# Side-chain replacements in an antibody Fv against a bacterial monooxygenase

The target, an antibiotic biosynthesis monooxygenase from a Planctomycetota bacterium (possibly one domain): MRIIIAEMKAAPGKRAQLIDLLNGMLEPSRMEPGCISYRYFFSSEDPDLVHFYEQWQNQAAIDEHFASDHFRDLGVRIPDLIISGPDIRIYDAAPVEPAIS

The starting Fv: VH: DVQLQESGPSLVKPSQTLSLTCSVTGDSVSSGKWSWIRKFPGNRLEYMGFVNSRGRTFYNPSLKSRISITRDTSKNQYYLDLNSVTTEDTATYYCANEDLEYWGQGTLVTVSA VL: DIVLTQSPATLSVTPGNSVSLSCRASQSVSLQVHWYQQKSHESPRLLIKYVLFRTSGIPSRFSGSGSGTDFTLSINSVETEDFGMYFCQQSYDEHLTFGGGTKLEIK

This is the structural model for those sequences.
Amino acid sequence: MRIIIAEMKAAPGKRAQLIDLLNGMLEPSRMEPGCISYRYFFSSEDPDLVHFYEQWQNQAAIDEHFASDHFRDLGVRIPDLIISGPDIRIYDAAPVEPAIS
Amino acid sequence: DVQLQESGPSLVKPSQTLSLTCSVTGDSVSSGKWSWIRKFPGNRLEYMGFVNSRGRTFYNPSLKSRISITRDTSKNQYYLDLNSVTTEDTATYYCANEDLEYWGQGTLVTVSA
Amino acid sequence: DIVLTQSPATLSVTPGNSVSLSCRASQSVSLQVHWYQQKSHESPRLLIKYVLFRTSGIPSRFSGSGSGTDFTLSINSVETEDFGMYFCQQSYDEHLTFGGGTKLEIK
């Protein structure tokens, strides 16, 4: 399983437009066969800071996502709406059994 | 705005240690990763390494026995030490932030007898 | 080491024409490719991060494409200020590497 963590910051006065663009990513991304989960959050300490949390089956699923029309449309439109980012980190992840009693 | 500025000697003799300082404004060296990159004559860029928020380092394997990257959070600076230099270490040295988005202006260091 | 091979080494173009610069990785680097411009006596300037995302202040005539091993920087309608060196860089692992560069020059 692969985890993507992505962060970006909305430009002044662009938060609503950024939300509209990012909401447009949700259903198309979740409908991809290799998508396990796809969602974003705002920071409680910075209302303009967006944090994506995504789970993908494998690297091939991520490559298909990055090649998708909805991801490319995001790439064209997002630069005018943010002042920093995106900062994208990809992790290879497996569950670890907690040593709790 | 994040700004980085390199400082140090422009001329170093072979076998000596090259020591450079990067002064950072607009961000804190106590968070993120802070990098050194050099550009050789002939336009080849080489990543040298980083120091991170916990003091952990990564060093380019070709430099690992000679390189040290450290930081001083009280001065908001980080440092490059490159030991036992030769003329092949002549390059323009840059400091840069984690994503290599903000670079210093670069400082040319010549290694010559 | 992940090797990035840029081609061509030199690209001569008349202003107003469009160009594409190639970067090929020795292994898959996913979306972890970034493009820099460097003019004489200047520091590298980050143009595009993660293949696709122009950084603040970069004109829309610059665009990126690719994934995995093959990446392209496209400049639509080259302007005189665009001449200089272009480097790709991968961040797939901690040992960041750069391509050898493409020199974009006036024809």
């Amino acid at each position: 399983m692969r985890i993507i963590i992505a962060e970006m910051k909305a430009a002044p006065g662009k938060r609503a437009q950024l939300i509209d663009l990012l909401n447009g990513m949700l259903e198309p991304s979740r409908m991809e066969p290799g998508c396990i989960s796809y969602r974003y959050f705002f920071s409680s300490e910075d209302p303009d800071l967006v944090h994506f949390y995504e789970q993908w089956q494998n690297q091939a699923a991520i490559d298909e996502h990055f090649a998708s029309d909805h991801f490319r449309d995001l790439g064209v439109r997002i630069p005018d709406l943010i002042i920093s980012g995106p900062d994208i980190r990809i992790y290879d992840a497996a569950p670890v059994e907690p040593a709790i009693s | 705005d994040v700004q980085l500025q390199e400082s140090g000697p422009s001329l170093v003799k072979p076998s000596q240690t090259l020591s450079l300082t990067c002064s950072v404004t607009g961000d804190s060296v106590s968070s993120g990763k802070w990098s050194w990159i050099r550009k050789f004559p002939g336009n080849r860029l080489e990543y040298m390494g980083f120091v991170n928020s916990r003091g952990r380092t990564f060093y380019n394997p070709s430099l690992k026995s000679r390189i040290s990257i450290t930081r001083d959070t009280s001065k908001n600076q980080y440092y490059l030490d490159l030991n036992s230099v030769t003329t092949e270490d002549t390059a323009t040295y840059y400091c840069a932030n984690e994503d290599l988005e903000y670079w210093g202006q670069g400082t040319l260091v010549t290694v010559s007898a | 080491d992940i090797v990035l091979t840029q081609s061509p080494a030199t690209l001569s173009v008349t202003p107003g024409n469009s160009v594409s610069l190639s970067c090929r990785a020795s292994q898959s680097v996913s979306l972890q490719v970034h493009w820099y411009q460097q003019k004489s006596h200047e520091s590298p300037r980050l143009l595009i991060k993660y293949v696709l995302f122009r950084t603040s202040g970069i004109p829309s005539r610059f665009s990126g494409s690719g994934s995995g091993t093959d990446f392209t920087l496209s400049i639509n309608s080259v302007e005189t200020e665009d001449f200089g060196m272009y480097f790709c860089q991968q961040s797939y692992d901690e040992h960041l590497t750069f391509g050898g560069g493409t020199k974009l020059e006036i024809k």

The site comprised a helical face, including Phe66, Phe71, Gly75, Pro79 and Asp80, and a loop leading through Pro86 into a strand carrying Asp87, Ile88 and Ile90. Antibody residues are marked HC (heavy chain) or LC (light chain) and numbered sequentially along each chain; unmarked residues belong to the target.

Nothing was measured in a lab: all structures and outcomes were computed. Each trial was compared with the parent, meaning the best design up to then.

## The helical face and the neighboring strand

Trial 1 put isoleucine in place of both LC Leu31 and LC Leu52, and tyrosine in place of LC Phe53. All three old residues touched Phe71; LC Leu31 also reached Phe66, and LC Phe53 reached Gly75, Ile78 and Pro86. Once these replacements were in, predicted affinity was far lower. No reliable binding arrangement emerged, so the individual effects stayed unknown.

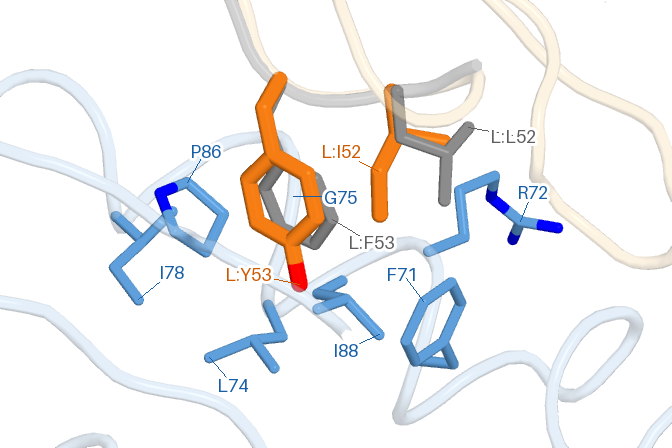
Tyrosine at LC 53 and isoleucine at LC 52 near Phe71, Gly75 and Ile78, with old side chains gray, new ones orange and target residues blue. Dashes in these pictures mark polar contacts in a single prediction; only those that persist from model to model count as bonds in the text.

Trial 2 put lysine in place of HC Asp99, which sat near the likewise negative Asp87, and phenylalanine in place of LC Tyr50, which lay against Ile88 and hydrogen-bonded to its backbone. Looking at this pair, the computed binding verdict was favorable, and it became the parent. HC Lys99 formed a salt bridge with Asp87, and LC Phe50 touched Asp87 and Ile88, although LC Arg54 eased off Pro79. Turning repulsion into attraction plausibly helped, but neither replacement was tested alone.

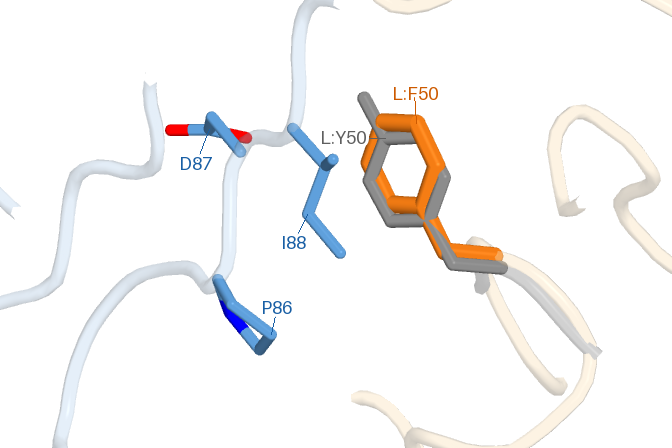
Phenylalanine in place of LC Tyr50, with Pro86, Asp87 and Ile88.

Trial 3 tried tyrosine in place of LC Leu31, which rested on Phe66 and Phe71. The modelled complex was likely looser than with the parent. Tyrosine kept Phe66 but lost Phe71, suggesting that its longer, hydroxyl-tipped side chain fitted poorly against the two rings.

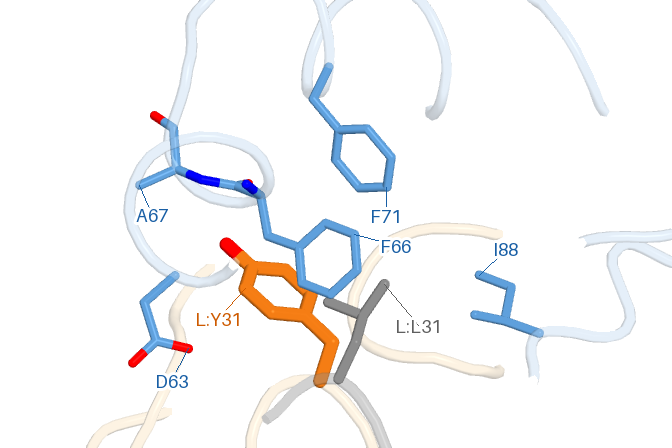
Tyrosine in place of LC Leu31, with Asp63, Phe66 and Phe71.

Trial 4 put serine in place of both LC Lys49, a framework residue touching Gly85 and salt-bridged to Asp87, and LC Leu52, which touched Phe71. With the two serines in, expected affinity fell sharply. The antibody could not be placed with confidence. Serine probably supplied neither the charge nor the nonpolar surface these spots had used.

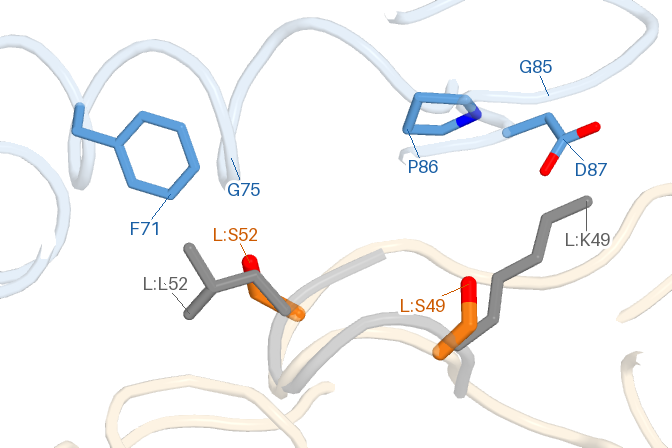
Serine at LC 49 and LC 52, with Phe71, Gly85 and Asp87.

Trial 5 combined asparagine in place of LC Leu31, alanine in place of LC Phe53 and histidine in place of LC Tyr92. The first two old residues covered the hydrophobic patch around Phe71, while LC Tyr92 only grazed Arg2. The predicted binding verdict was strongly unfavorable. No dependable pose was found, possibly because so much nonpolar surface had been removed.

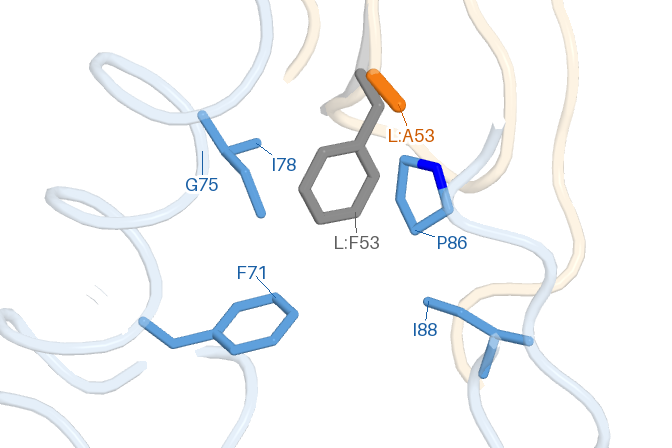
Alanine in place of LC Phe53, laid onto the earlier design's pose, with Phe71, Ile78 and Pro86.

Trial 6 put phenylalanine in place of LC Leu31, arginine in place of LC Lys49 and tryptophan in place of LC Phe53. The old residues respectively touched Phe66 and Phe71, paired with Asp87, and spanned Phe71 to Pro86. The complex was predicted to be far looser than with the parent. LC Phe31 kept both rings, and LC Ser30 gained a hydrogen bond to Asp63. However, LC Arg49 traded the salt bridge for a hydrogen bond to the Pro86 backbone, and LC Trp53 exchanged Ile78 for Ile88. These bulkier relatives may have disturbed a close fit.

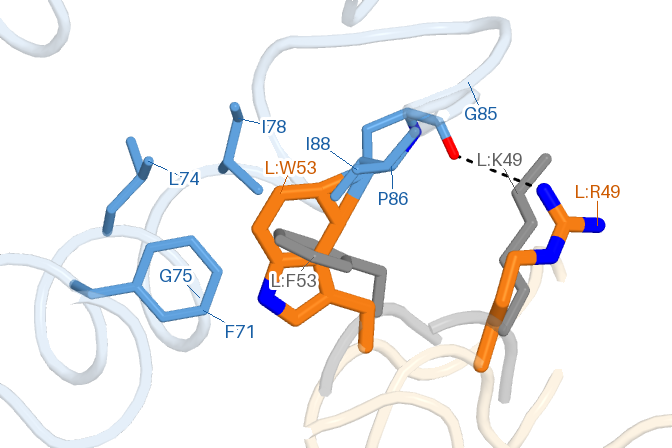
Tryptophan at LC 53 and arginine at LC 49, with Phe71, Ile78, Pro86 and Ile88.

## The light-chain loops, from Gln59 to Ile90

Trial 7 tried glycine in place of LC Ser28, which just brushed Asp63. Once glycine was in, predicted affinity was essentially unchanged, and the parent stayed. Glycine made no lasting contact, so this edge position apparently contributed little.

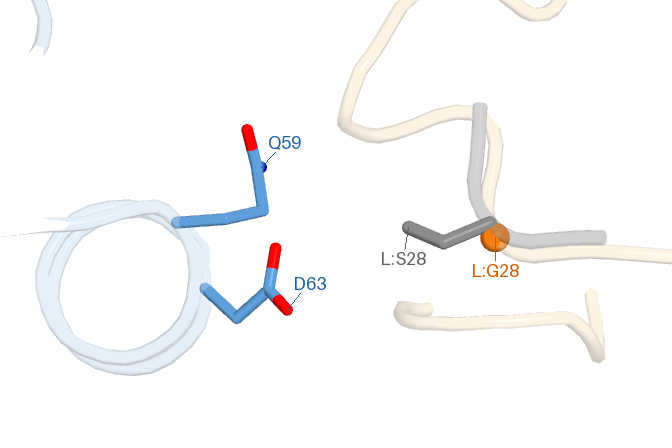
Glycine in place of LC Ser28, with Gln59 and Asp63.

Trial 8 put isoleucine in place of LC Phe50, which lay against Asp87 and Ile88. The computed verdict on binding was strongly unfavorable, and no credible pose remained. Hydrophobicity alone seemed insufficient: a flat ring, whether tyrosine or phenylalanine, probably covered this strand as a branched side chain could not.

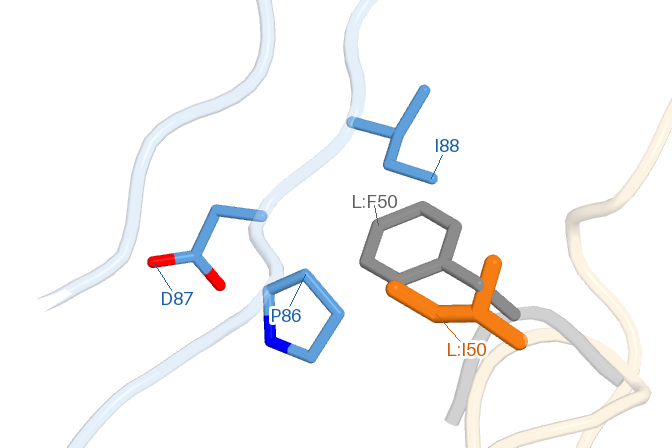
Isoleucine in place of LC Phe50, with Pro86, Asp87 and Ile88.

Trial 9 combined histidine in place of HC Lys99, methionine in place of LC Ser30 and isoleucine in place of LC Arg54. These had supplied a salt bridge to Asp87, a hydrogen bond to Gln59 and a faint contact with Pro79, respectively. The modelled complex was likely much looser than the parent's. Its geometry was too uncertain to read, though shorter, mostly neutral histidine would be a poor stand-in for lysine.

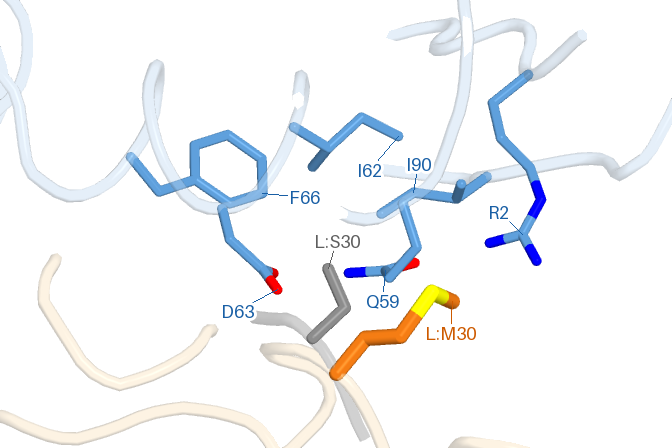
Methionine in place of LC Ser30, with Gln59, Asp63 and Phe66.

Trial 10 put phenylalanine in place of LC Gln32, which only skimmed Ile88 and Ile90. With this replacement, predicted affinity was higher, and the variant became the parent. The ring settled against Ile90, and LC Arg54 regained Pro79. Covering an underused hydrophobic side chain was the likely benefit.

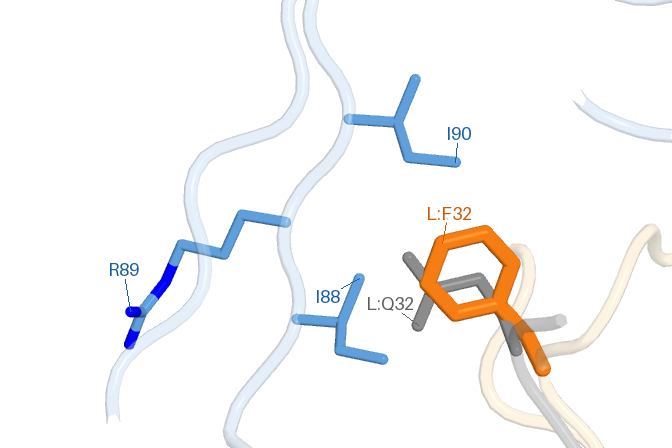
Phenylalanine in place of LC Gln32, with Ile88, Arg89 and Ile90.

Trial 11 put glutamate in place of HC Lys33, isoleucine in place of LC Leu31 and alanine in place of LC Val51. Only LC Leu31 had a steady contact, by then just with Phe66. Looking at the three together, the computed binding verdict was favorable, and all were carried forward. LC Ile31 reached both Phe66 and Phe71, while the other two stayed clear of the target. LC Leu52 gained Gly75, LC Arg54 formed a salt bridge with Asp80, and LC Ser30 lost its bond to Gln59. The loops may have reseated, but no single replacement could be credited.

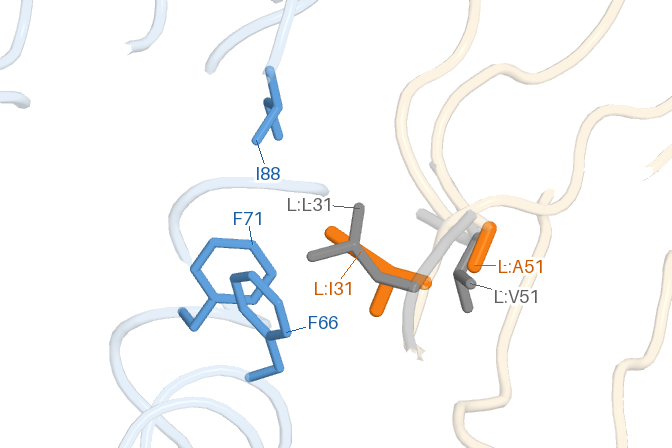
Isoleucine at LC 31 and alanine at LC 51, with Phe66, Phe71 and Ile88.

Trial 12 put tyrosine in place of LC Phe32, which rested on Ile90, and proline in place of LC Leu52, which touched Phe71 and Gly75. The complex was expected to be far looser than with the parent. LC Tyr32 kept Ile90 and hydrogen-bonded to its backbone, and bonds to Gln59 and Gly85 appeared elsewhere, but LC Pro52 lost Phe71. That loss, or proline's backbone constraint, may have outweighed the additions.

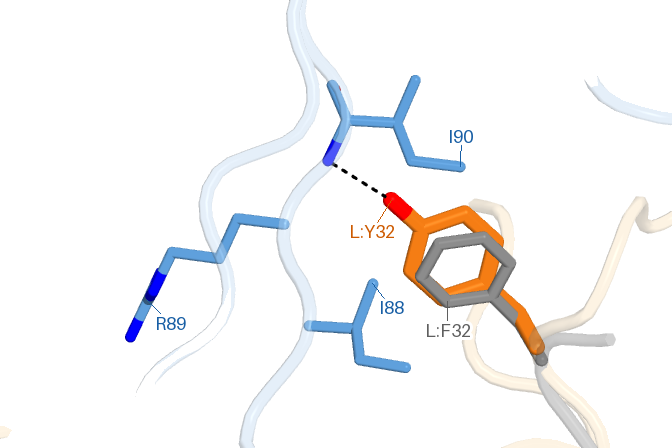
Tyrosine in place of LC Phe32, with Ile88, Arg89 and Ile90.

## Around Phe71 and the rim at Asp80

Trial 13 put methionine in place of both LC Arg54, which touched Pro79 and paired with Asp80, and LC Ser56, which grazed Ile83. Once both were in, predicted affinity was lower. The methionines lay against Pro79 and Ile83, but this apparently did not repay the lost salt bridge.

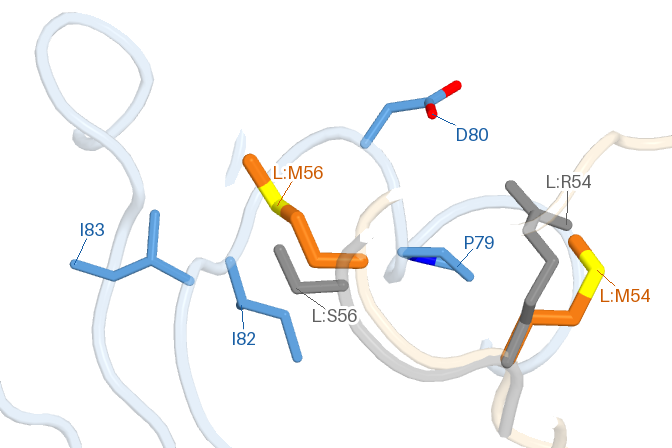
Methionine at LC 54 and LC 56, with Pro79, Asp80 and Ile83.

Trial 14 put methionine in place of both LC Ile31 and LC Phe50, and tyrosine in place of LC Leu52. The old residues respectively covered Phe66 and Phe71, Pro86 through Ile88, and Phe71 and Gly75. The computed binding verdict was heavily unfavorable. LC Met31 added Ile88, and LC Tyr52 traded Gly75 for Arg72 and a hydrogen bond to the Phe66 backbone. LC Met50 kept only Ile88, and HC Lys99 sat less snugly against Asp87. Given trial 8, losing the ring at LC 50 was a likely contributor.

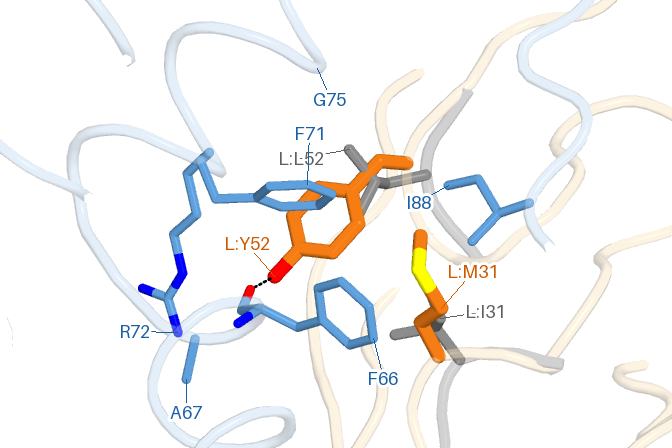
Tyrosine at LC 52 and methionine at LC 31, with Phe66, Phe71 and Arg72.

Trial 15 put glutamine in place of LC Phe53, which spanned Phe71, Gly75, Ile78 and Pro86, and proline in place of LC Arg54, the partner of Pro79 and Asp80. The modelled complex was likely far looser than the parent's. No trustworthy pose emerged, plausibly because a hydrophobic anchor and a salt bridge went together.

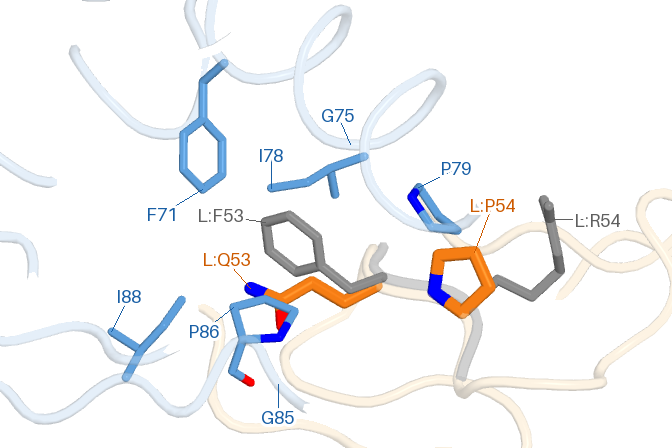
Glutamine at LC 53 and proline at LC 54, laid onto the earlier design's pose, with Phe71, Ile78 and Pro79.

Trial 16 put aspartate in place of HC Asn52, which had no steady contact, and glutamine in place of LC Leu52, which touched Phe71 and Gly75. With both in, predicted affinity rose, making this the parent. LC Gln52 kept those contacts and hydrogen-bonded to the Phe71 backbone, while LC Lys49 gained Pro86. Adding a bond without sacrificing packing probably helped, although an indirect effect of HC Asp52, still clear of the target, could not be excluded.

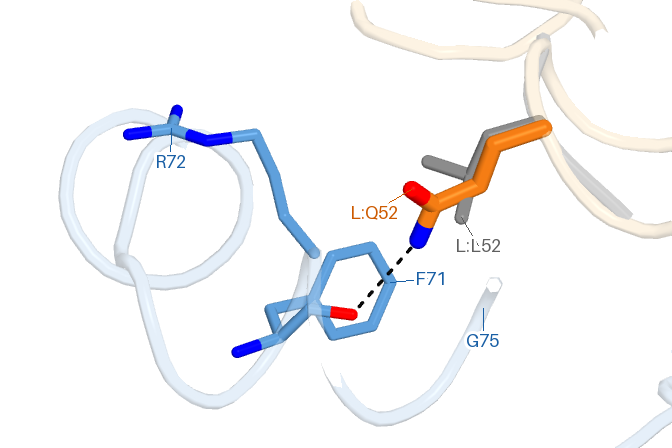
Glutamine in place of LC Leu52, with Phe71, Arg72 and Gly75.

Trial 17 put leucine in place of both LC Ser30, which brushed Gln59, Asp63 and Phe66, and LC Arg54, which held Pro79 and Asp80. The predicted binding verdict was unfavorable. The leucines touched Gln59 and Pro79, but the Asp80 salt bridge vanished, as did those from HC Lys99 and LC Lys49 to Asp87. HC Lys99 now sat near the positive Arg89. Poorer charge pairing was the likely cost.

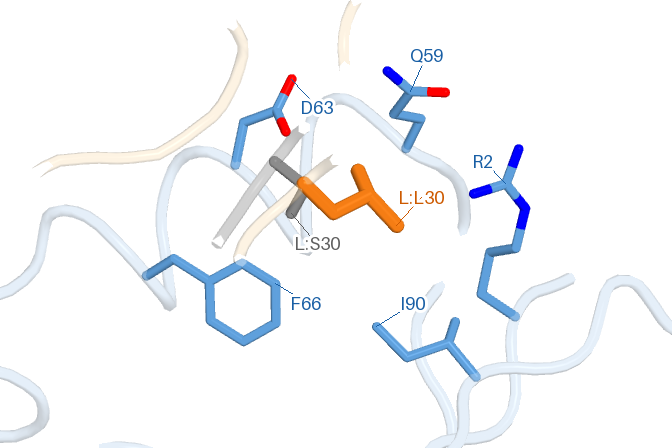
Leucine in place of LC Ser30, with Gln59, Asp63 and Phe66.

## The whole interface

The best design came from trial 16: VH: DVQLQESGPSLVKPSQTLSLTCSVTGDSVSSGEWSWIRKFPGNRLEYMGFVDSRGRTFYNPSLKSRISITRDTSKNQYYLDLNSVTTEDTATYYCANEKLEYWGQGTLVTVSA VL: DIVLTQSPATLSVTPGNSVSLSCRASQSVSIFVHWYQQKSHESPRLLIKFAQFRTSGIPSRFSGSGSGTDFTLSINSVETEDFGMYFCQQSYDEHLTFGGGTKLEIK

It carried Glu33, Asp52 and Lys99 on HC, and Ile31, Phe32, Phe50, Ala51 and Gln52 on LC. It was predicted to bind far better than the start, with a confidently modelled interface.

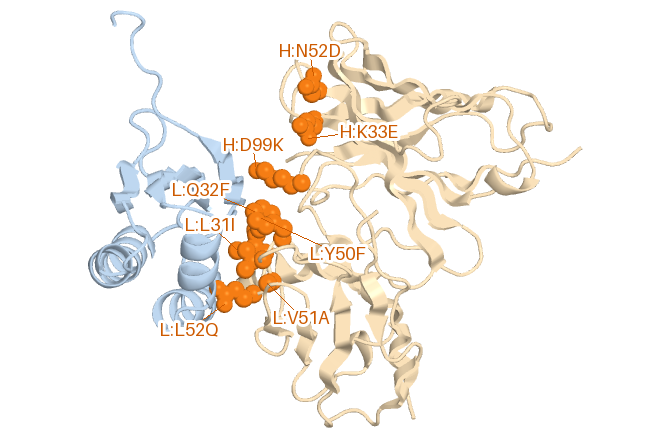
The final complex, with the target pale blue, the binder pale orange and side chains that differ from the start as orange spheres.

The predictions favored aromatic rings along the strand: phenylalanine at LC 50 over Pro86 through Ile88, and at LC 32 against Ile90, the two preferences best supported by single replacements. On the helical face they favored LC Phe53 spanning Phe71 to Pro86, a compact aliphatic residue at LC 31 against Phe66 and Phe71, and glutamine at LC 52 for both packing and a backbone hydrogen bond. Positive partners suited the acidic residues, with HC Lys99 and LC Lys49 at Asp87 and LC Arg54 at Asp80.

The predictions disfavored a nonaromatic LC 50, tyrosine at LC 31, and combinations that altered LC Phe53 or traded salt bridges for nonpolar contacts. Extra hydrogen bonds did not rescue variants that gave up established packing.